Mutating a minibinder against a RelE/ParE family toxin

The site on this type II toxin-antitoxin system RelE/ParE family toxin poses a problem of mixed chemistry. Leucines and a methionine lie among acidic, basic and amide side chains, spread over helices and a neighbouring strand. A binder must cover that surface while compensating the polar groups for any water it displaces.

The target sequence was: MKRTVRLTQTARRDLLRLEDFLAEKSPEAANRAMNALSGALLSLGEHAERGRPAQEPGLRQINVPFGNSGYVIRYRIGPSAVVVTRVKHARER

The starting design, a helical minibinder of 67 residues, was: SKAFERAIKTTMDKRAAANELAKTKDGKIKRAIYTLKMKLFKRLVEILWKNAEQIAKEAAENGEDDQ

Every structure and outcome here was computed, and no affinity was measured.

In the starting model, the binder's first helix lay against target Thr4, Asn35, Ser38 and Leu42. Its second helix ran from target Pro27 and Asn31, past Glu19 and Leu15, to Leu7 on the strand. Each trial was compared with the parent sequence, meaning the best design up to that point.

Trial 1 combined F41L and E46L in the second helix. Binder Phe41 had rested against target Leu15, Glu19 and Met34, while binder Glu46 formed a salt bridge with target Arg12. Predicted affinity fell sharply, and both mutations were dropped. The model could not place the variant with confidence. Losing the aromatic ring, the charge pair or both could have been responsible.

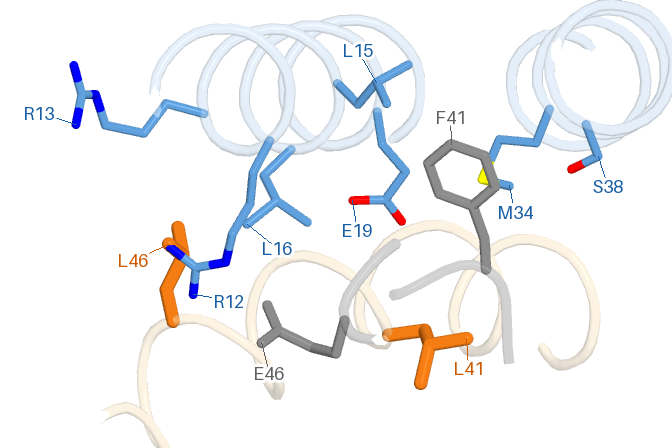
F41L and E46L overlaid on the parent's pose near target Arg12, Leu15, Glu19 and Met34, with old side chains gray, new ones orange and target residues blue. Throughout, dashed lines are the polar contacts of just the one model drawn; the text counts only contacts that most of the models share.

Trial 2 made D65S, in a loop near the binder's C terminus where Asp65 had no lasting contact with the target. Predicted binding was essentially unchanged, so the parent sequence stayed. Ser65 was equally uninvolved, although binder Ala52 picked up a contact with target Arg6. Position 65 was probably too remote for its charge to matter.

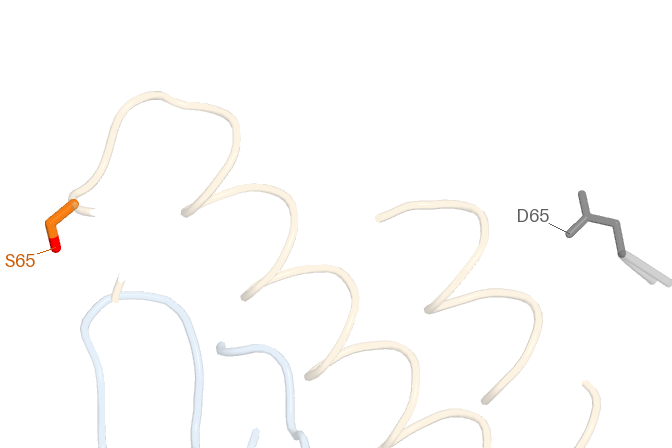
D65S, with the old binder overlaid on the new pose and no target residue near enough to draw.

Trial 3 paired N19D in the first helix with K42R in the second. Binder Asn19 had only grazed target Asn31 and Asn35, whereas binder Lys42 lay on target Leu16 and made salt bridges to Glu19 and Asp20. The pair was predicted to stabilize the complex and was carried forward. Asp19 hydrogen-bonded to both target asparagines, and Arg42 kept the lysine's contacts while also leaning on target Glu19. Elsewhere, binder Ala52 and Ile55 met target Arg6, and binder Val45 left target Leu16. A broad guanidinium group plausibly suited the adjacent carboxylates, but this trial could not apportion the gain.

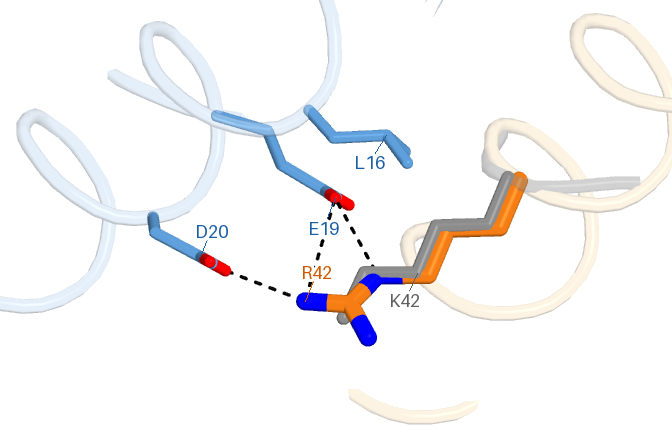
K42R beside target Leu16, Glu19 and Asp20.

Trial 4 tested L48K, near the end of the second helix. Binder Leu48 had nestled against target Leu7, and their backbones shared a hydrogen bond. By the model, the variant was much less likely to bind, and it was discarded. No reliable arrangement emerged, but the likely difficulty was putting a charged amine where leucine had covered a nonpolar patch.

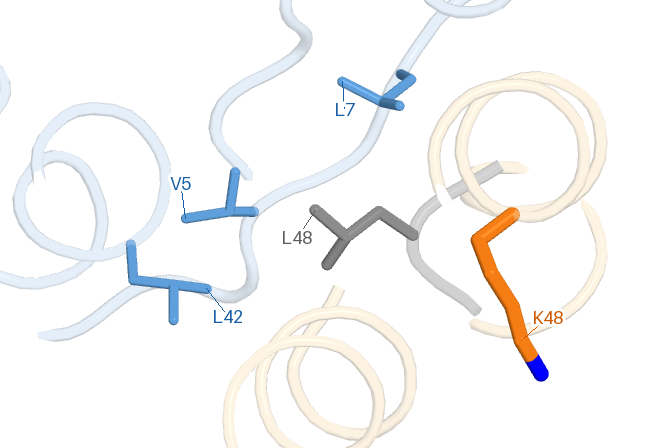
L48K overlaid on the parent's pose, with target Val5, Leu7 and Leu42.

In trial 5, K37L replaced a second-helix lysine that both touched target Asn31 and hydrogen-bonded to it. Predicted affinity rose, and Leu37 joined the parent sequence. The leucine stayed against Asn31 without the hydrogen bond. An exposed bond from a flexible lysine may have been worth little, and leucine, a good helix former, could cover that surface with less loss of freedom.

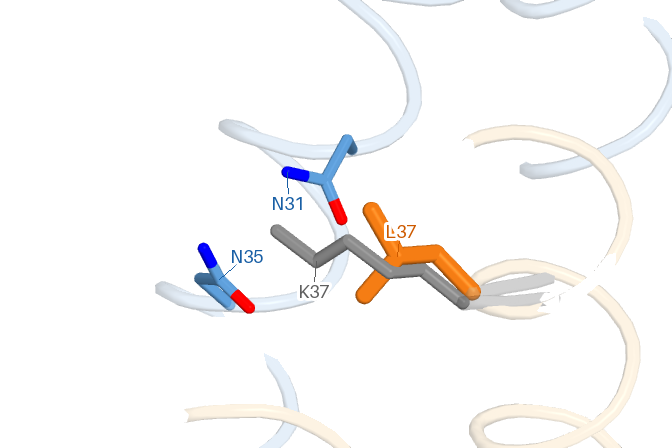
K37L next to target Asn31 and Asn35.

Trial 6 introduced L44R, at a second-helix leucine that had sat against target Ser38. Predicted binding was greatly reduced, and the leucine was retained. The variant had no dependable pose to inspect. My inference is that a long, charged side chain could be neither accommodated nor hydrated so close to target Ser38 and Leu42.

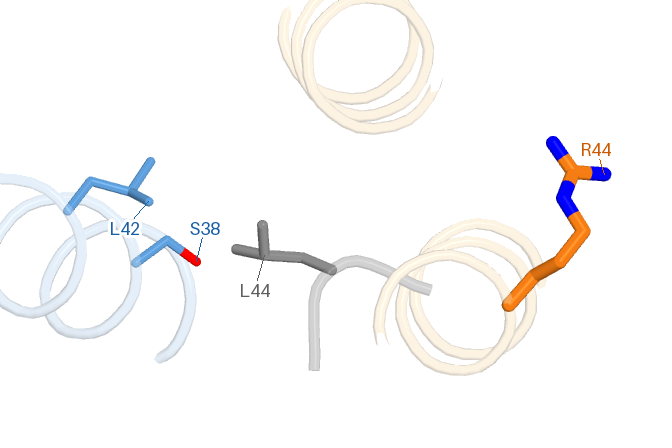
L44R overlaid on the parent's pose, with target Ser38 and Leu42.

Trial 7 made L48P, at the binder leucine that met target Leu7 through both side chain and backbone. The mutation was predicted to destabilize the complex severely and was rejected. The model settled on no convincing placement. Proline would have withdrawn much of the leucine's nonpolar reach, and it may also have distorted the end of the helix.

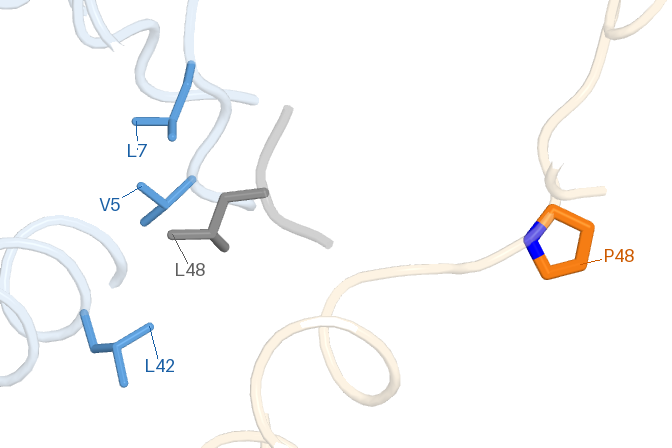
L48P overlaid on the parent's pose, near target Val5, Leu7 and Leu42.

Trial 8 combined the reversion D19N with N51G. Binder Asp19 had hydrogen-bonded to target Asn31 and Asn35, and binder Asn51, in the loop after the second helix, had just brushed target Arg6. Predicted binding improved, and both mutations were kept. Asn19 preserved the hydrogen bonds, so these needed no charge, and Gly51 remained marginal to Arg6. The contacts did not explain the gain. Glycine might have eased the turn, though it was not tested alone.

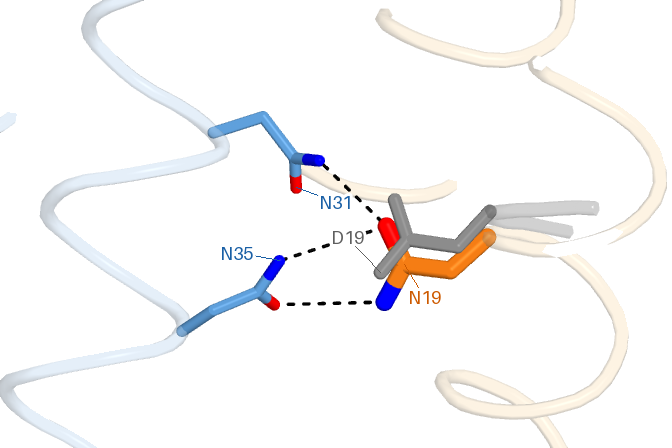
D19N facing target Asn31 and Asn35.

Trial 9 used E46D to shorten the binder glutamate that paired with target Arg12. Predicted affinity held about level, and Glu46 stayed. Aspartate made the same salt bridge, presumably because the flexible arginine could adjust to a shorter partner.

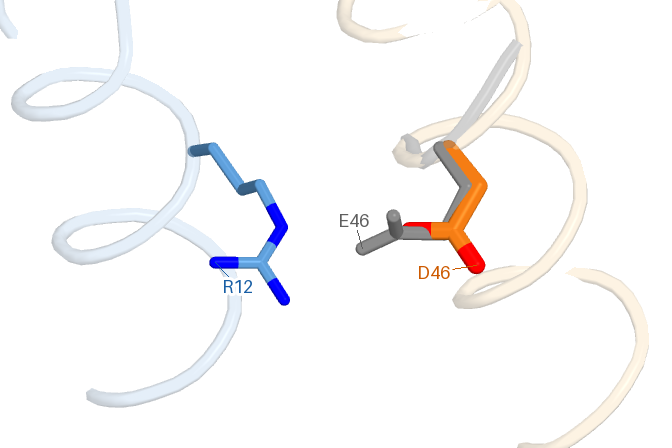
E46D beside target Arg12.

In trial 10, F41Y added a hydroxyl to the binder ring that lay among target Leu15, Glu19 and Met34. Predicted affinity dropped steeply, and the parent sequence kept phenylalanine. The variant could not be positioned with any certainty. The hydroxyl probably met a snug, largely nonpolar recess with no room or partner for it. A close fit to phenylalanine would also be consistent with trial 1.

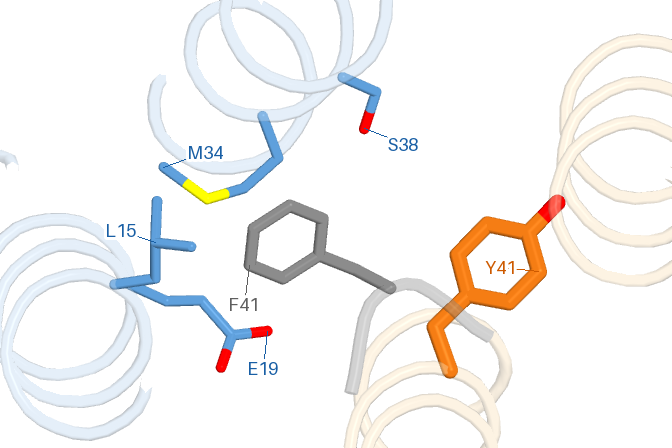
F41Y overlaid on the parent's pose, with target Leu15, Glu19, Met34 and Ser38.

Trial 11, L48G, removed the binder side chain that by now touched both target Leu7 and Leu42. The model judged binding far less likely, and the mutation was set aside. Gly48 kept the backbone hydrogen bond to Leu7 but lost the nonpolar contacts. The first helix also shifted: binder Phe4 moved from target Thr4 to Val5 and Leu7, binder Glu5 replaced Met12 against target Leu42, and binder Arg15 lost its bond to target Asn35. The backbone bond was apparently insufficient, and missing leucine packing could account for the lysine and proline results too.

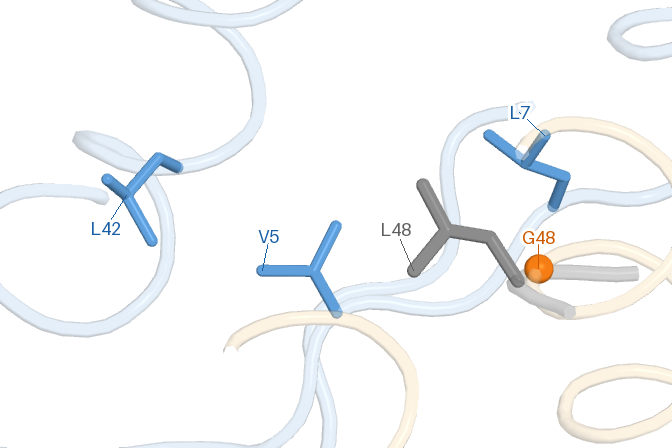
L48G with target Val5, Leu7 and Leu42.

Trial 12 tested W49Q, where the binder's tryptophan had lain across target Leu7 and Arg12. Predicted binding hardly changed, and Trp49 remained. Glutamine reached the same residues and also target Gln9, while binder Leu44 lost touch with target Ser38. This partly polar spot did not seem to require an aromatic ring.

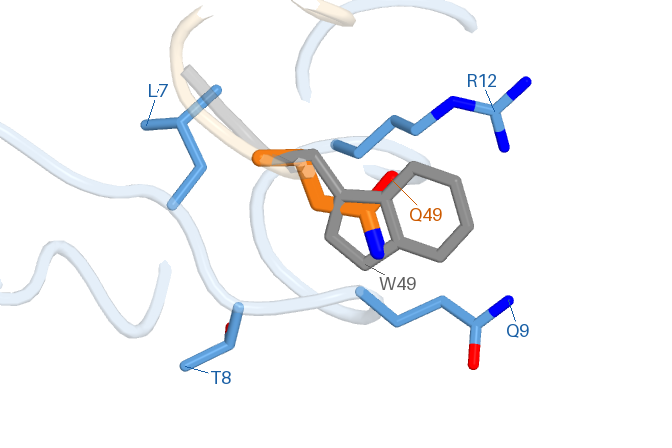
W49Q near target Leu7, Thr8, Gln9 and Arg12.

Trial 13 placed A52P at the start of the binder's third helix, where alanine had only skimmed target Arg6 and Leu7. The mutation was predicted to stabilize the complex and entered the parent sequence. Pro52 sat against target Thr4 and Arg6. The backbones of binder Leu48 and Trp49 gained hydrogen bonds to Arg6, and Trp49 gained one to target Gln9. Proline is well tolerated at the beginning of a helix, and here it probably added contact surface while holding the preceding turn against the target strand.

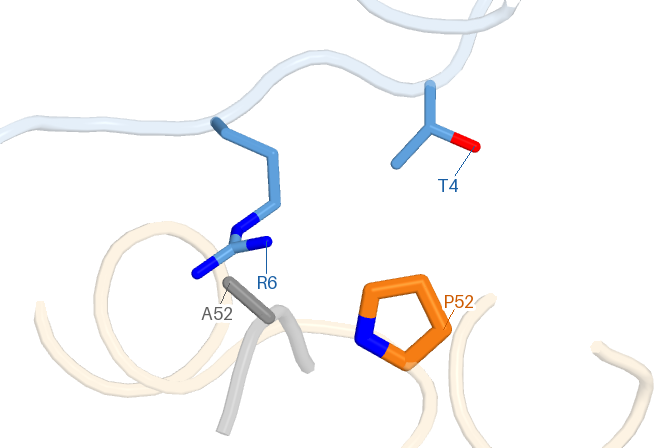
A52P with target Thr4 and Arg6, the old binder overlaid on the new pose.

Trial 14 paired T11V with M38A. Binder Thr11, in the first helix, had no persistent target contact, and binder Met38, in the second, rested on target Glu19. The variant was about as likely to bind, by the model, and neither mutation was adopted. Val11 stayed out of the interface and Ala38 scarcely reached Glu19. Binder Val45 regained target Leu16 and binder Glu46 re-formed a lapsed salt bridge with target Arg12, while binder Leu48 lost a contact with target Val5. The methionine's contribution was probably small, or offset by these adjustments.

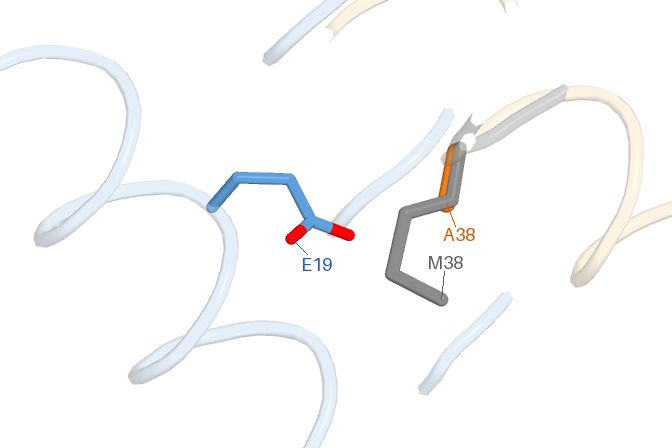
M38A beside target Glu19.

Trial 15 combined Y34Q and L48D, at opposite ends of the second helix's contact face. Binder Tyr34 had covered target Pro27, Glu28 and Asn31. Binder Leu48 had touched target Val5, Leu7 and Leu42, with backbone bonds to Arg6 and Leu7. A large fall in predicted affinity ruled the pair out, and no trustworthy pose remained. A carboxylate on the nonpolar patch was the likelier cause, given the other substitutions at position 48, but the effect of Y34Q could not be separated.

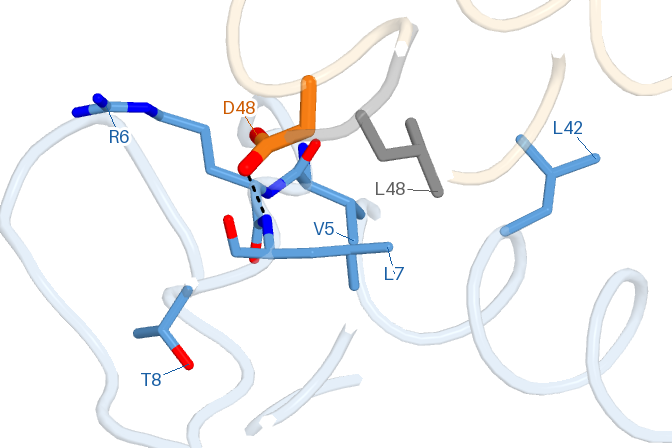
L48D among target Val5, Arg6, Leu7 and Leu42.

Trial 16 brought together N19D and V45L. Binder Asn19 had hydrogen-bonded to target Asn31 and Asn35, and binder Val45, in the second helix, had contacted target Leu7, Arg12 and Leu15. There was no appreciable change in predicted binding, and the parent sequence stood. Asp19 kept the hydrogen bonds, Leu45 exchanged target Arg12 for Leu16, and binder Trp49 lost its contact with target Leu7 and its bond to Gln9. Gains and losses may simply have balanced.

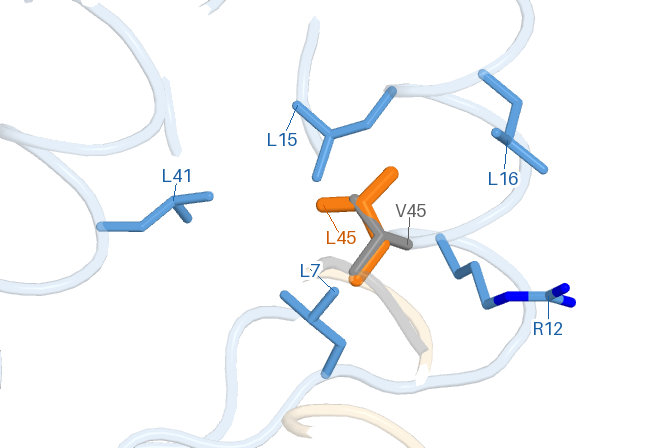
V45L with target Leu7, Arg12, Leu15 and Leu16.

Trial 17 made V45L alone, replacing the same valine against target Leu7, Arg12 and Leu15. Predicted affinity was effectively unchanged, and Val45 stayed. Leucine again traded target Arg12 for Leu16, and binder Trp49 again left target Leu7, so the extra bulk seemed merely to redistribute contacts. Comparison with trial 16 suggested that aspartate and asparagine were interchangeable at binder position 19. That pointed indirectly to K42R and N51G as the useful mutations in trials 3 and 8.

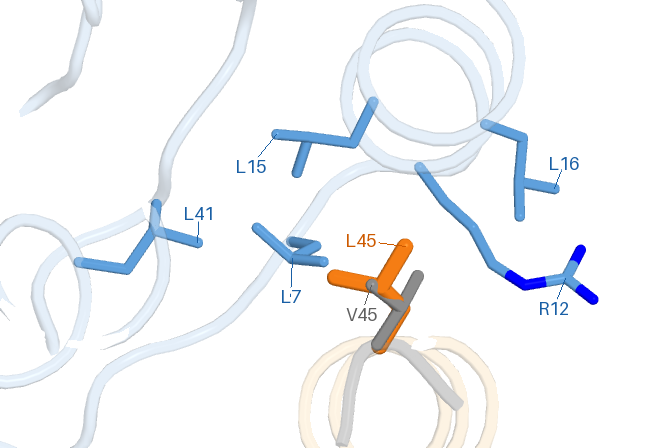
V45L near target Leu7, Arg12, Leu15, Leu16 and Leu41.

Trial 18 combined M38N and G51E. Binder Met38 had rested on target Glu19, and binder Gly51 had been at the fringe of target Arg6. Predicted binding was reduced, and the pair was not kept. This happened even though Asn38 hydrogen-bonded to Glu19, Glu51 formed a salt bridge with Arg6, and binder Glu46 paired with target Arg12. Meanwhile, binder Leu48 lost target Val5 and binder Pro52 lost target Thr4. The new polar contacts may not have repaid a poorer fit along the strand, although neither mutation could be blamed individually.

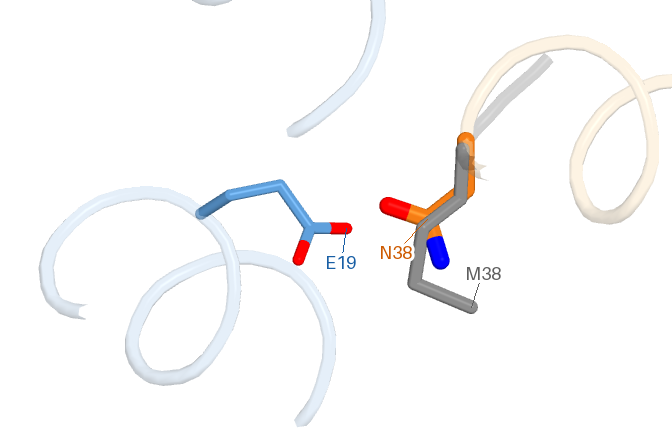
M38N next to target Glu19.

The best design overall came from trial 13. It carried K37L, K42R, N51G and A52P, its modelled interface was confident, and its predicted binding was greatly improved over the start.

Its sequence was: SKAFERAIKTTMDKRAAANELAKTKDGKIKRAIYTLLMKLFRRLVEILWKGPEQIAKEAAENGEDDQ

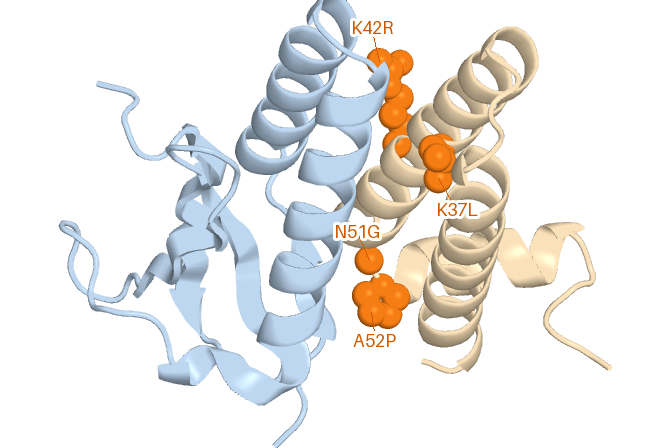
The whole final complex, with the target pale blue, the binder pale orange and side chains that differ from the start as orange spheres.

Taken together, the predictions favored a nonpolar ridge on the binder's second helix: phenylalanine at 41 against target Leu15 and Met34, leucine at 44 over target Ser38, valine or leucine at 45, and leucine at 48 against target Val5, Leu7 and Leu42, with its backbone bonded to the strand. Around that ridge they favored leucine at 37, proline at 52 and, less certainly, glycine at 51 and arginine at 42 facing target Glu19 and Asp20. Binder Phe4, Ile8, Met12, Arg15 and Tyr34 also lined the interface but were never varied alone.

The model accepted asparagine or aspartate at binder position 19, either acid at 46, and tryptophan or glutamine at 49. The changes to avoid were a charge at 44 or 48, glycine or proline at 48, and a hydroxyl on the ring at 41. Added salt bridges at the rim were no guarantee of higher predicted affinity.